# Side-chain recognition between a minibinder and a Streptomyces monooxygenase

The starting design is a 70-residue minibinder with three helices, and it has no reliably defined position on its target, an antibiotic biosynthesis monooxygenase from Streptomyces.

Target sequence: MSAEQPGPTTSGPATFVNSFTLHTTPEEFEEVFARTARFLEDRPGFLGYSLVRHVDEPDRYVNIARWADPAAFRAAVTDAGFVPHAQALRAISTSSANLYVERRTVTAETR

Starting binder sequence: SDERAKLLFELIQEAATKYLFSNDPEERKKQLKKVIKYYKLFIKDPSADPEDKEEARKLVEALEEVQRQE

Folding the sequences together gives this model.
Amino acid sequence: MSAEQPGPTTSGPATFVNSFTLHTTPEEFEEVFARTARFLEDRPGFLGYSLVRHVDEPDRYVNIARWADPAAFRAAVTDAGFVPHAQALRAISTSSANLYVERRTVTAETR
Amino acid sequence: SDERAKLLFELIQEAATKYLFSNDPEERKKQLKKVIKYYKLFIKDPSADPEDKEEARKLVEALEEVQRQE
């Protein structure tokens, strides 16, 4: 059993948010992103993602991904298979990424 | 030993995280070098599991190819 206690931001489900500005077409970006997503979908602790595009600016995207905890995310990104995917995305976009601990999630019923 | 391997993987995780979150190409090059360096140190650790070392060797080859392409 670990002797260390997790800090306030290291426990519970995590949300990864990565905001992209494209240097290529949306079509090429979505193809590259799908390959990256397929790699991450098989990593332990991956829960799901939504890739969204700005309603007015077709070169602006956000990936919103959920992981079982921050450690699961960090383990996935130290896998050798991920680095070429990160490089491929950086070759065609500029991005800003952050990792958050989930505090509250509400899903409304479809009406 | 187990303690040395544990420290190396913590350093790898830190460097990989910095690589992934950086928008500075020079910082990314620096952190990729660190990831490769630390995996190479793990490969040289005589107490490390041979199967884990073989996986790390394959990883280093892949990472060095990424480094050449950047």

All structures here are computed, so every effect on binding is a prediction rather than a measurement. Each variant is made from, and compared with, the best design so far, called the parent. Residues belong to the binder unless identified as the target's.

## p.Leu20Met, p.Phe21Pro and p.Arg28Asn

With Met20 and Pro21 in helix 1 and Asn28 in helix 2, predicted binding is reduced. Neither design docks convincingly, so contacts cannot explain the loss. Proline lacks the backbone NH that a helix uses for hydrogen bonding and may distort helix 1, although its effect is not isolated.

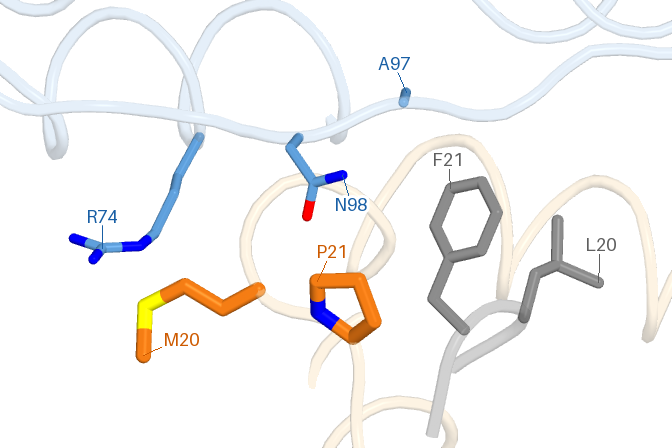
Replacements p.Phe21Pro and p.Leu20Met near target Arg74, Ala97 and Asn98, with old side chains gray, new ones orange and target residues blue. Each close-up shows one of several predicted models, with close polar atoms joined by dashes; only those that persist from model to model count as bonds in the text.

## p.Tyr19Trp and p.Arg28Tyr

Tryptophan at position 19 in helix 1 and tyrosine at 28 leave predicted binding essentially unchanged. Aromatic rings offer broad surfaces for burial, but these do not settle the binder on a site.

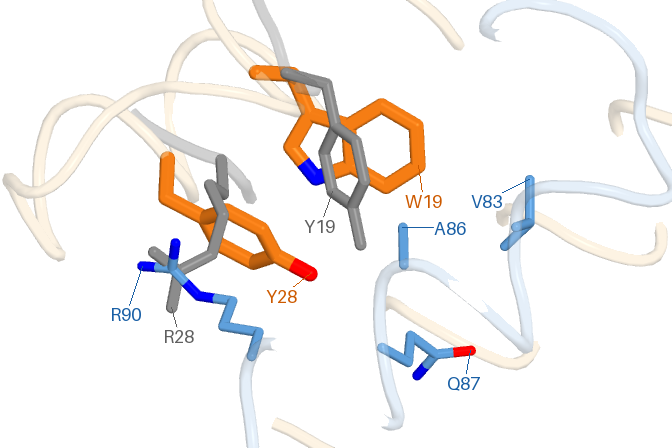
Replacements p.Tyr19Trp and p.Arg28Tyr with target Val83, Ala86, Gln87 and Arg90.

## p.Ala15Ser

Serine in place of Ala15 in helix 1 is predicted to be tolerated, without benefit. The added hydroxyl leaves the binder's placement unresolved.

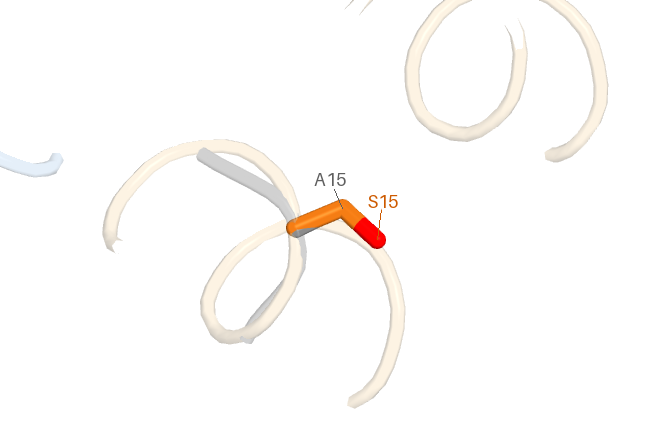
Replacement p.Ala15Ser, with no target residue close enough to draw.

## p.Gln69Asn

Shortening Gln69 to asparagine in helix 3 makes little difference to predicted binding. The side chain keeps its amide, and the docking remains uncertain.

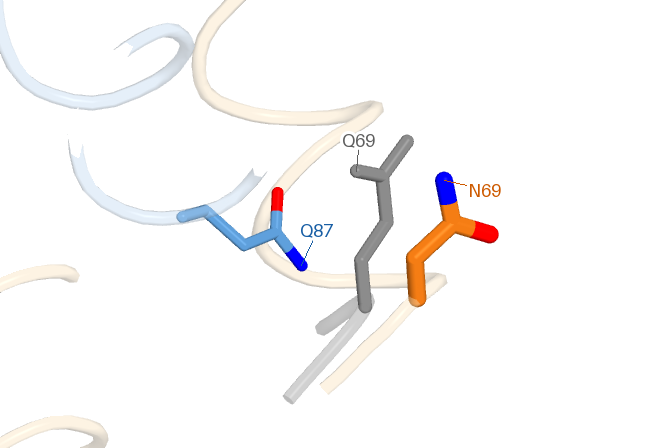
Replacement p.Gln69Asn with target Gln87.

## p.Gln13Arg, p.Tyr19Phe and p.Asn23Asp

A variant with Arg13 and Phe19 in helix 1 and Asp23 in the following loop is about as likely to bind as the parent, by the model. No dependable contacts emerge, and the starting design is still the parent.

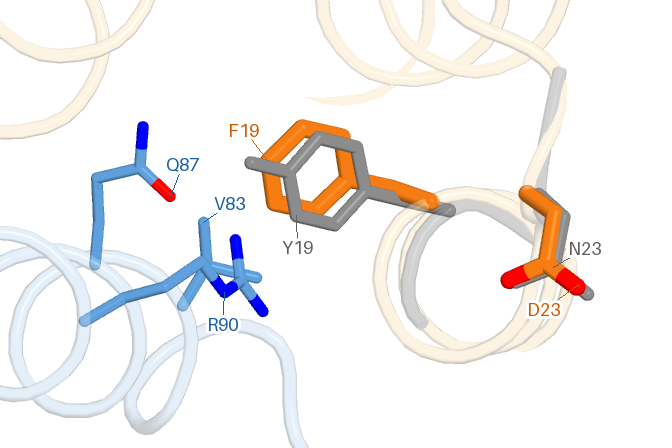
Replacements p.Tyr19Phe and p.Asn23Asp with target Val83, Gln87 and Arg90.

## p.Gln13Arg and p.Ser47Ala

When Arg13 is paired with alanine at loop position 47, predicted binding is far stronger. The binder now takes a defined pose. Arg13 lies against target Thr78 and hydrogen-bonds to it, as well as to the backbone of target Ala75 and Thr78. Arginine suits this role, with a long stem for packing and a tip that donates hydrogen bonds.

Ala47 makes no persistent target contact, so Arg13 is the likelier contributor, though an indirect effect of the loop is possible. Both replacements are carried forward.

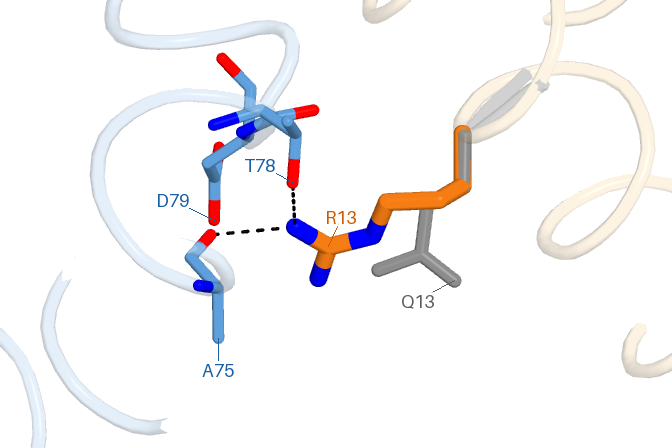
Replacement p.Gln13Arg with target Ala75, Thr78 and Asp79.

## p.Arg13Asn and p.Val66Ile

Asn13, together with Ile66 in helix 3, is predicted to be severely damaging. The defined pose disappears. Asparagine may be too short to reproduce the hydrogen bonds of Arg13, or isoleucine may crowd the place where Val66 meets target Pro84 and Gln87.

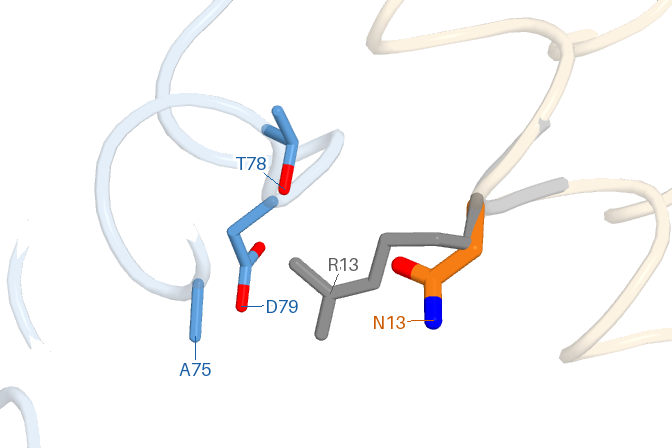
Replacement p.Arg13Asn with target Ala75, Thr78 and Asp79.

## p.Tyr19Phe

Changing only Tyr19 to phenylalanine makes the design much less likely to bind, by the model. The parent's tyrosine rests on target Val83 and hydrogen-bonds to target Arg90, whereas the variant has no reliable placement. Only the hydroxyl is removed, which suggests that its hydrogen bond helps hold this pose. That could also explain why Arg13 brings no gain in the earlier variant containing Phe19.

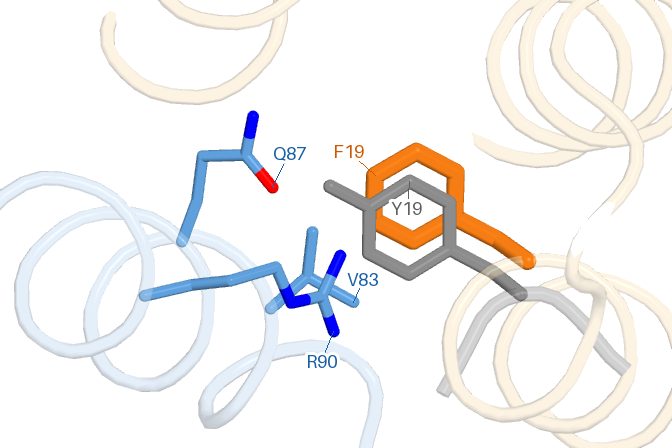
Replacement p.Tyr19Phe with target Val83, Gln87 and Arg90.

## p.Tyr19Gln and p.Leu20Trp

With Gln19 and Trp20, predicted binding is greatly reduced, and the docking becomes uncertain. Glutamine can form hydrogen bonds but lacks the ring and reach of tyrosine. Tryptophan may also be too large for the space Leu20 occupies against target Thr78, Phe82 and Val83.

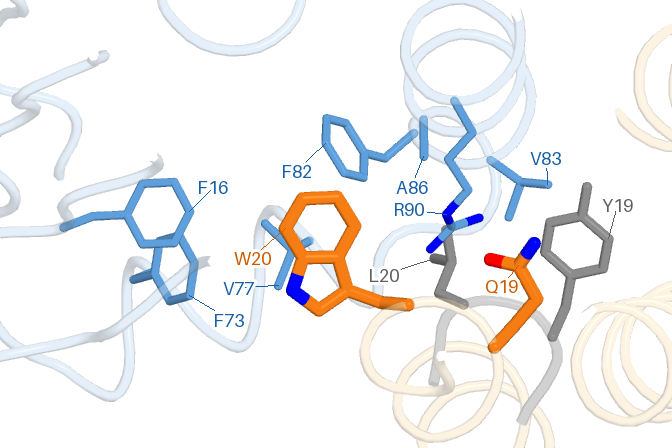
Replacements p.Leu20Trp and p.Tyr19Gln with target residues including Phe82, Val83 and Arg90.

## p.Arg13Glu, p.Phe21Tyr and p.Leu59Glu

Combining Glu13 and Tyr21 with Glu59 in helix 3 gives much weaker predicted binding, with no settled pose. Glutamate cannot donate the hydrogen bonds of Arg13, and at position 59 it puts a charge where leucine covers target Ala80 and Gly81. The ring at 21, which meets target Arg74 in the parent, also gains a hydroxyl. Any of these could contribute.

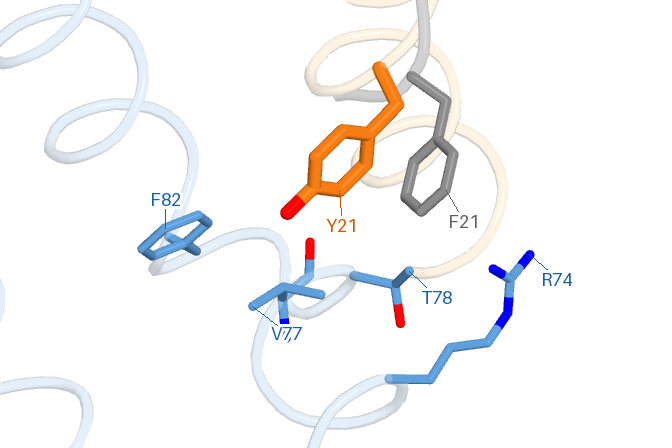
Replacement p.Phe21Tyr with target Arg74, Val77, Thr78 and Phe82.

## p.Glu70Asp

On shortening the terminal Glu70 to aspartate, the modelled interface improves greatly. Neither residue holds a lasting contact with the target, so local interactions do not explain the gain.

The binder does shift, however. Arg13 gives up its hydrogen bonds and lies against target Ala75 as well as Thr78, while Thr17 in helix 1 gains contact with target Arg74 and Val77. Phe21 now sits among target Phe16, Phe73, Val77, Phe82 and Ala97, a hydrophobic pocket well suited to an aromatic ring. This variant becomes the parent.

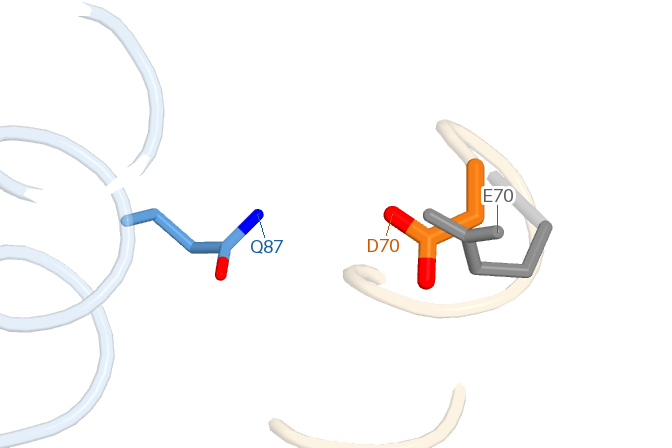
Replacement p.Glu70Asp with target Gln87.

## p.Asn23Glu, p.Leu59Met and p.Ala62Leu

With Glu23 in the loop and Met59 and Leu62 in helix 3, the modelled interface deteriorates sharply. The hydrogen bond from Asn23 to the backbone of target Ser95 is lost, and residue 59 moves from target Thr78 to Gly81. Where Ala62 fits against target Val83, leucine only grazes target Pro84. Extra bulk at 62 or loss of the loop's anchor may drive the accompanying change of pose.

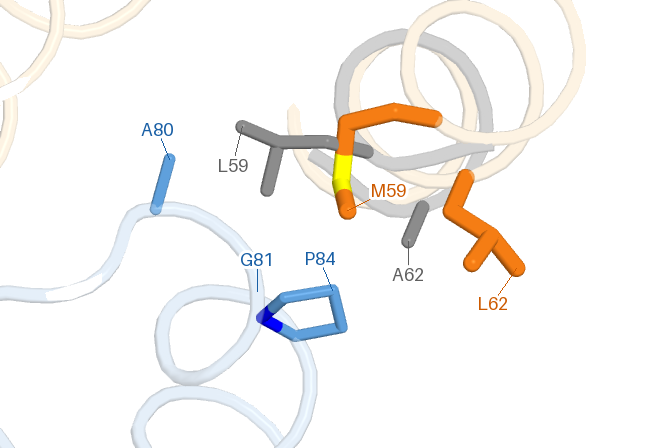
Replacements p.Leu59Met and p.Ala62Leu with target Ala80, Gly81 and Pro84.

## p.Arg13Leu, p.Phe21Lys and p.Ala62Phe

The set of Leu13, Lys21 and Phe62 is predicted to be highly damaging, and the binder loses its defined position. Lysine is a plausible cause, since the pocket around Phe21 is a poor environment for a charge. The large ring at 62 and the removal of Arg13 from target Ala75 and Thr78 may also matter.

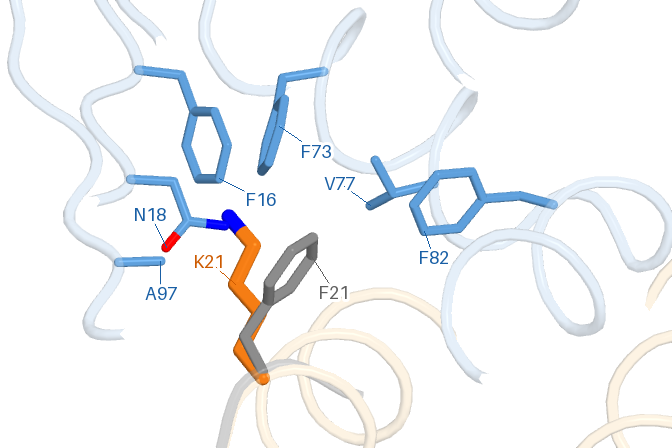
Replacement p.Phe21Lys with target Phe16, Asn18, Phe73, Val77, Phe82 and Ala97.

## p.Asp2Lys, p.Arg13Gln and p.Asp70Ser

Introducing Lys2, Gln13 and Ser70 makes predicted binding far weaker. Glutamine still lies against target Ala75 and Thr78, and positions 2 and 70, at the chain ends, make no regular target contact before or after. Although Leu20 gains packing, helix 3 loses it: Leu59, Ala62 and Val66 part from target Thr78, Val83 and Gln87, respectively. How the replacements cause this is unclear.

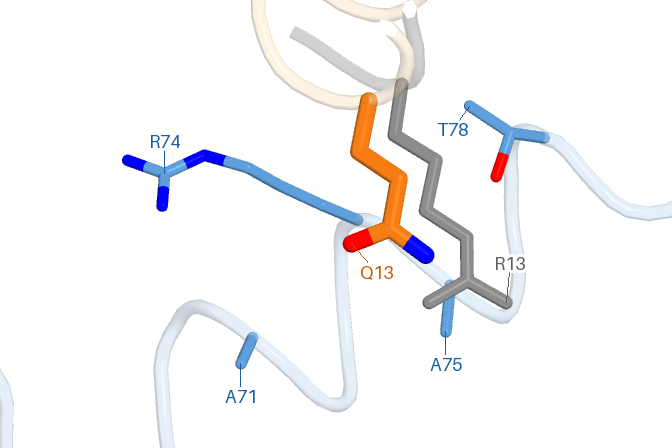
Replacement p.Arg13Gln with target Ala71, Arg74, Ala75 and Thr78.

## p.Glu10Leu and p.Gln31Ser

Leu10 in helix 1 and Ser31 in helix 2 are predicted to be tolerated, with no clear gain. Neither position engages the target in either design, which fits the neutral result despite some rearranged contacts elsewhere. The parent is retained.

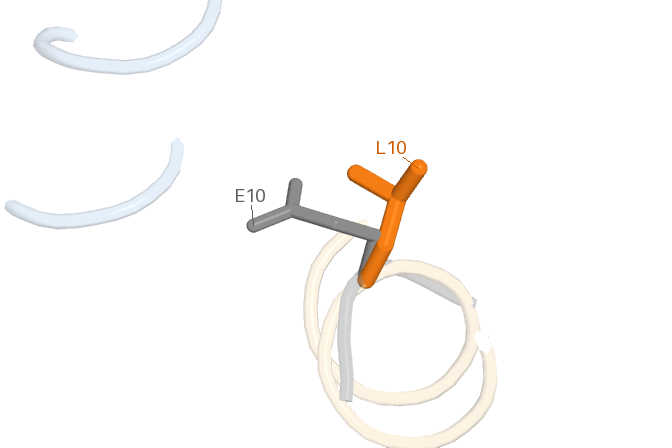
Replacement p.Glu10Leu, with no target residue near enough to show.

## p.Arg13Leu, p.Arg28Glu and p.Ala62Val

The variant carrying Leu13, Glu28 and Val62 is less likely to bind, by the model. Locally it looks attractive: Glu28 turns a like-charge pairing with target Arg90 into a salt bridge, and Val62 reaches target Ala80 as well as Val83. However, residue 13 trades target Ala75 for Arg74, and Thr17 loses target Arg74 and Val77. Poorer seating of helix 1 may outweigh the better charge match.

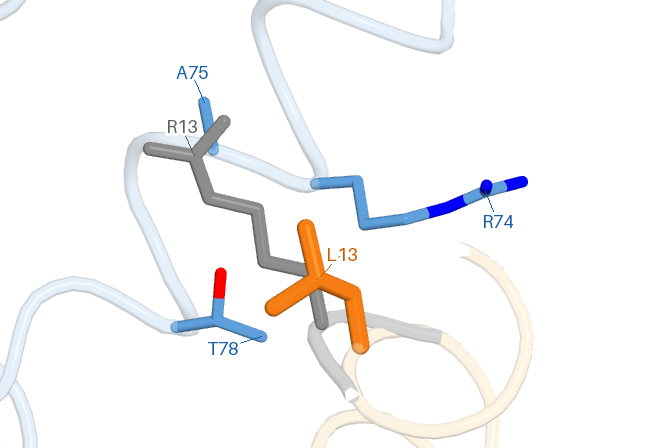
Replacement p.Arg13Leu with target Arg74, Ala75 and Thr78.

## p.Glu14Asp and p.Ala62Glu

With Asp14 in helix 1 and Glu62, predicted binding is markedly reduced. Residue 14 loses a glancing contact with target Arg74, and residue 62 leaves target Val83 to brush target Pro84. The binder moves, and Thr17 again loses its packing. A larger, charged side chain probably fits poorly against the target's valine, although the replacements are not tested separately.

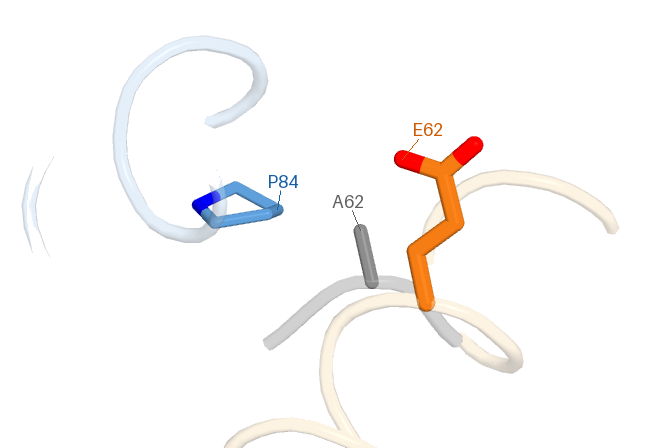
Replacement p.Ala62Glu with target Pro84.

## p.Glu10Leu, p.Thr17Ile and p.Val66Ala

Together, Leu10, Ile17 and Ala66 are predicted to be advantageous. Ile17 keeps threonine's contacts with target Arg74 and Val77 and adds target Glu4 and Thr78. Isoleucine is branched like threonine but larger and nonpolar, which suits the carbon-rich parts of these side chains. At 66, packing against target Gln87 gives way to a hydrogen bond from the binder's backbone.

Arg13 also regains a hydrogen bond to target Thr78, and Leu20 adds target Phe82 and Val83. Leu10 stays out of the interface, so Ile17 and Ala66 are the likelier contributors. All three pass into the new parent.

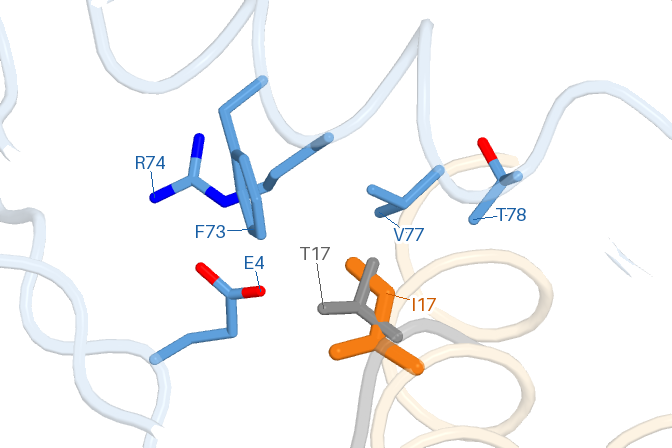
Replacement p.Thr17Ile with target Glu4, Phe73, Arg74, Val77 and Thr78.

## p.Ile17Met and p.Leu63Val

With Met17, and Val63 in helix 3, the modelled interface deteriorates. Methionine retains target Arg74 and Val77 but loses target Glu4 and Thr78, while the shorter Val63 scarcely reaches target Val83. Arg13 also loses target Ala75, and Phe21 loses target Phe73. Both replacements are hydrophobic, suggesting that shape and reach matter as well.

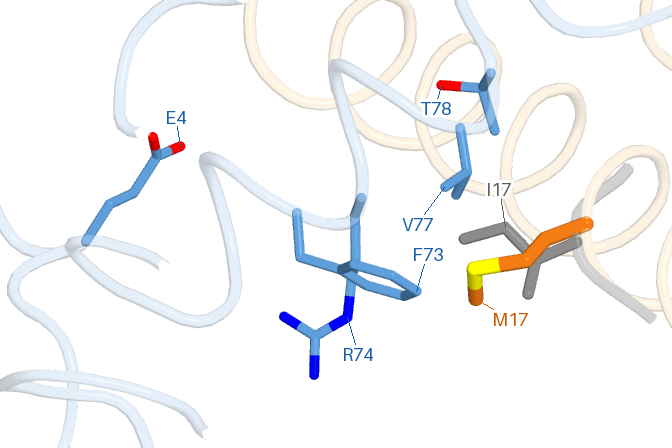
Replacement p.Ile17Met with target Glu4, Phe73, Arg74, Val77 and Thr78.

## The resulting design

The best design carries p.Glu10Leu, p.Gln13Arg, p.Thr17Ile, p.Ser47Ala, p.Val66Ala and p.Glu70Asp. Its predicted binding is far stronger than that of the starting design, and its interface is modelled with confidence.

Final binder sequence: SDERAKLLFLLIREAAIKYLFSNDPEERKKQLKKVIKYYKLFIKDPAADPEDKEEARKLVEALEEAQRQD

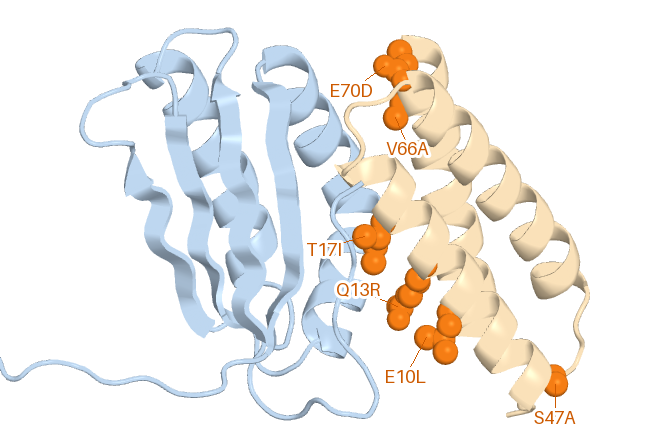
The final complex, with the target pale blue, the binder pale orange and side chains that differ from the start as orange spheres.

## What this target wants from a binder

The predictions favor a largely nonpolar face, formed by helices 1 and 3, laid along target residues 73 to 90. Phe21 fills the pocket lined by target Phe16, Phe73 and Phe82. Branched hydrophobic residues support it, with Ile17 against target Arg74, Val77 and Thr78, and Leu20 against target Phe82, Val83 and Ala86. On helix 3, Leu59 meets target Thr78, while small Ala62 and longer Leu63 share target Val83.

Polar groups border this face. Arg13 hydrogen-bonds to target Thr78, Asn23 to the backbone of target Ser95, and the Ala66 backbone to target Gln87. Asp70 forms a salt bridge with target Arg90 in the final model. The Tyr19 hydroxyl matters in the earlier pose and is prudent to keep, although it is not among the final contacts.

The predictions disfavor variants that replace Arg13, enlarge Ala62, or put charge at positions 21 or 59, with the caution that each of these changes comes alongside others. They also suggest that an attractive new contact, even a salt bridge, is a poor trade if helix 1 loses its packing.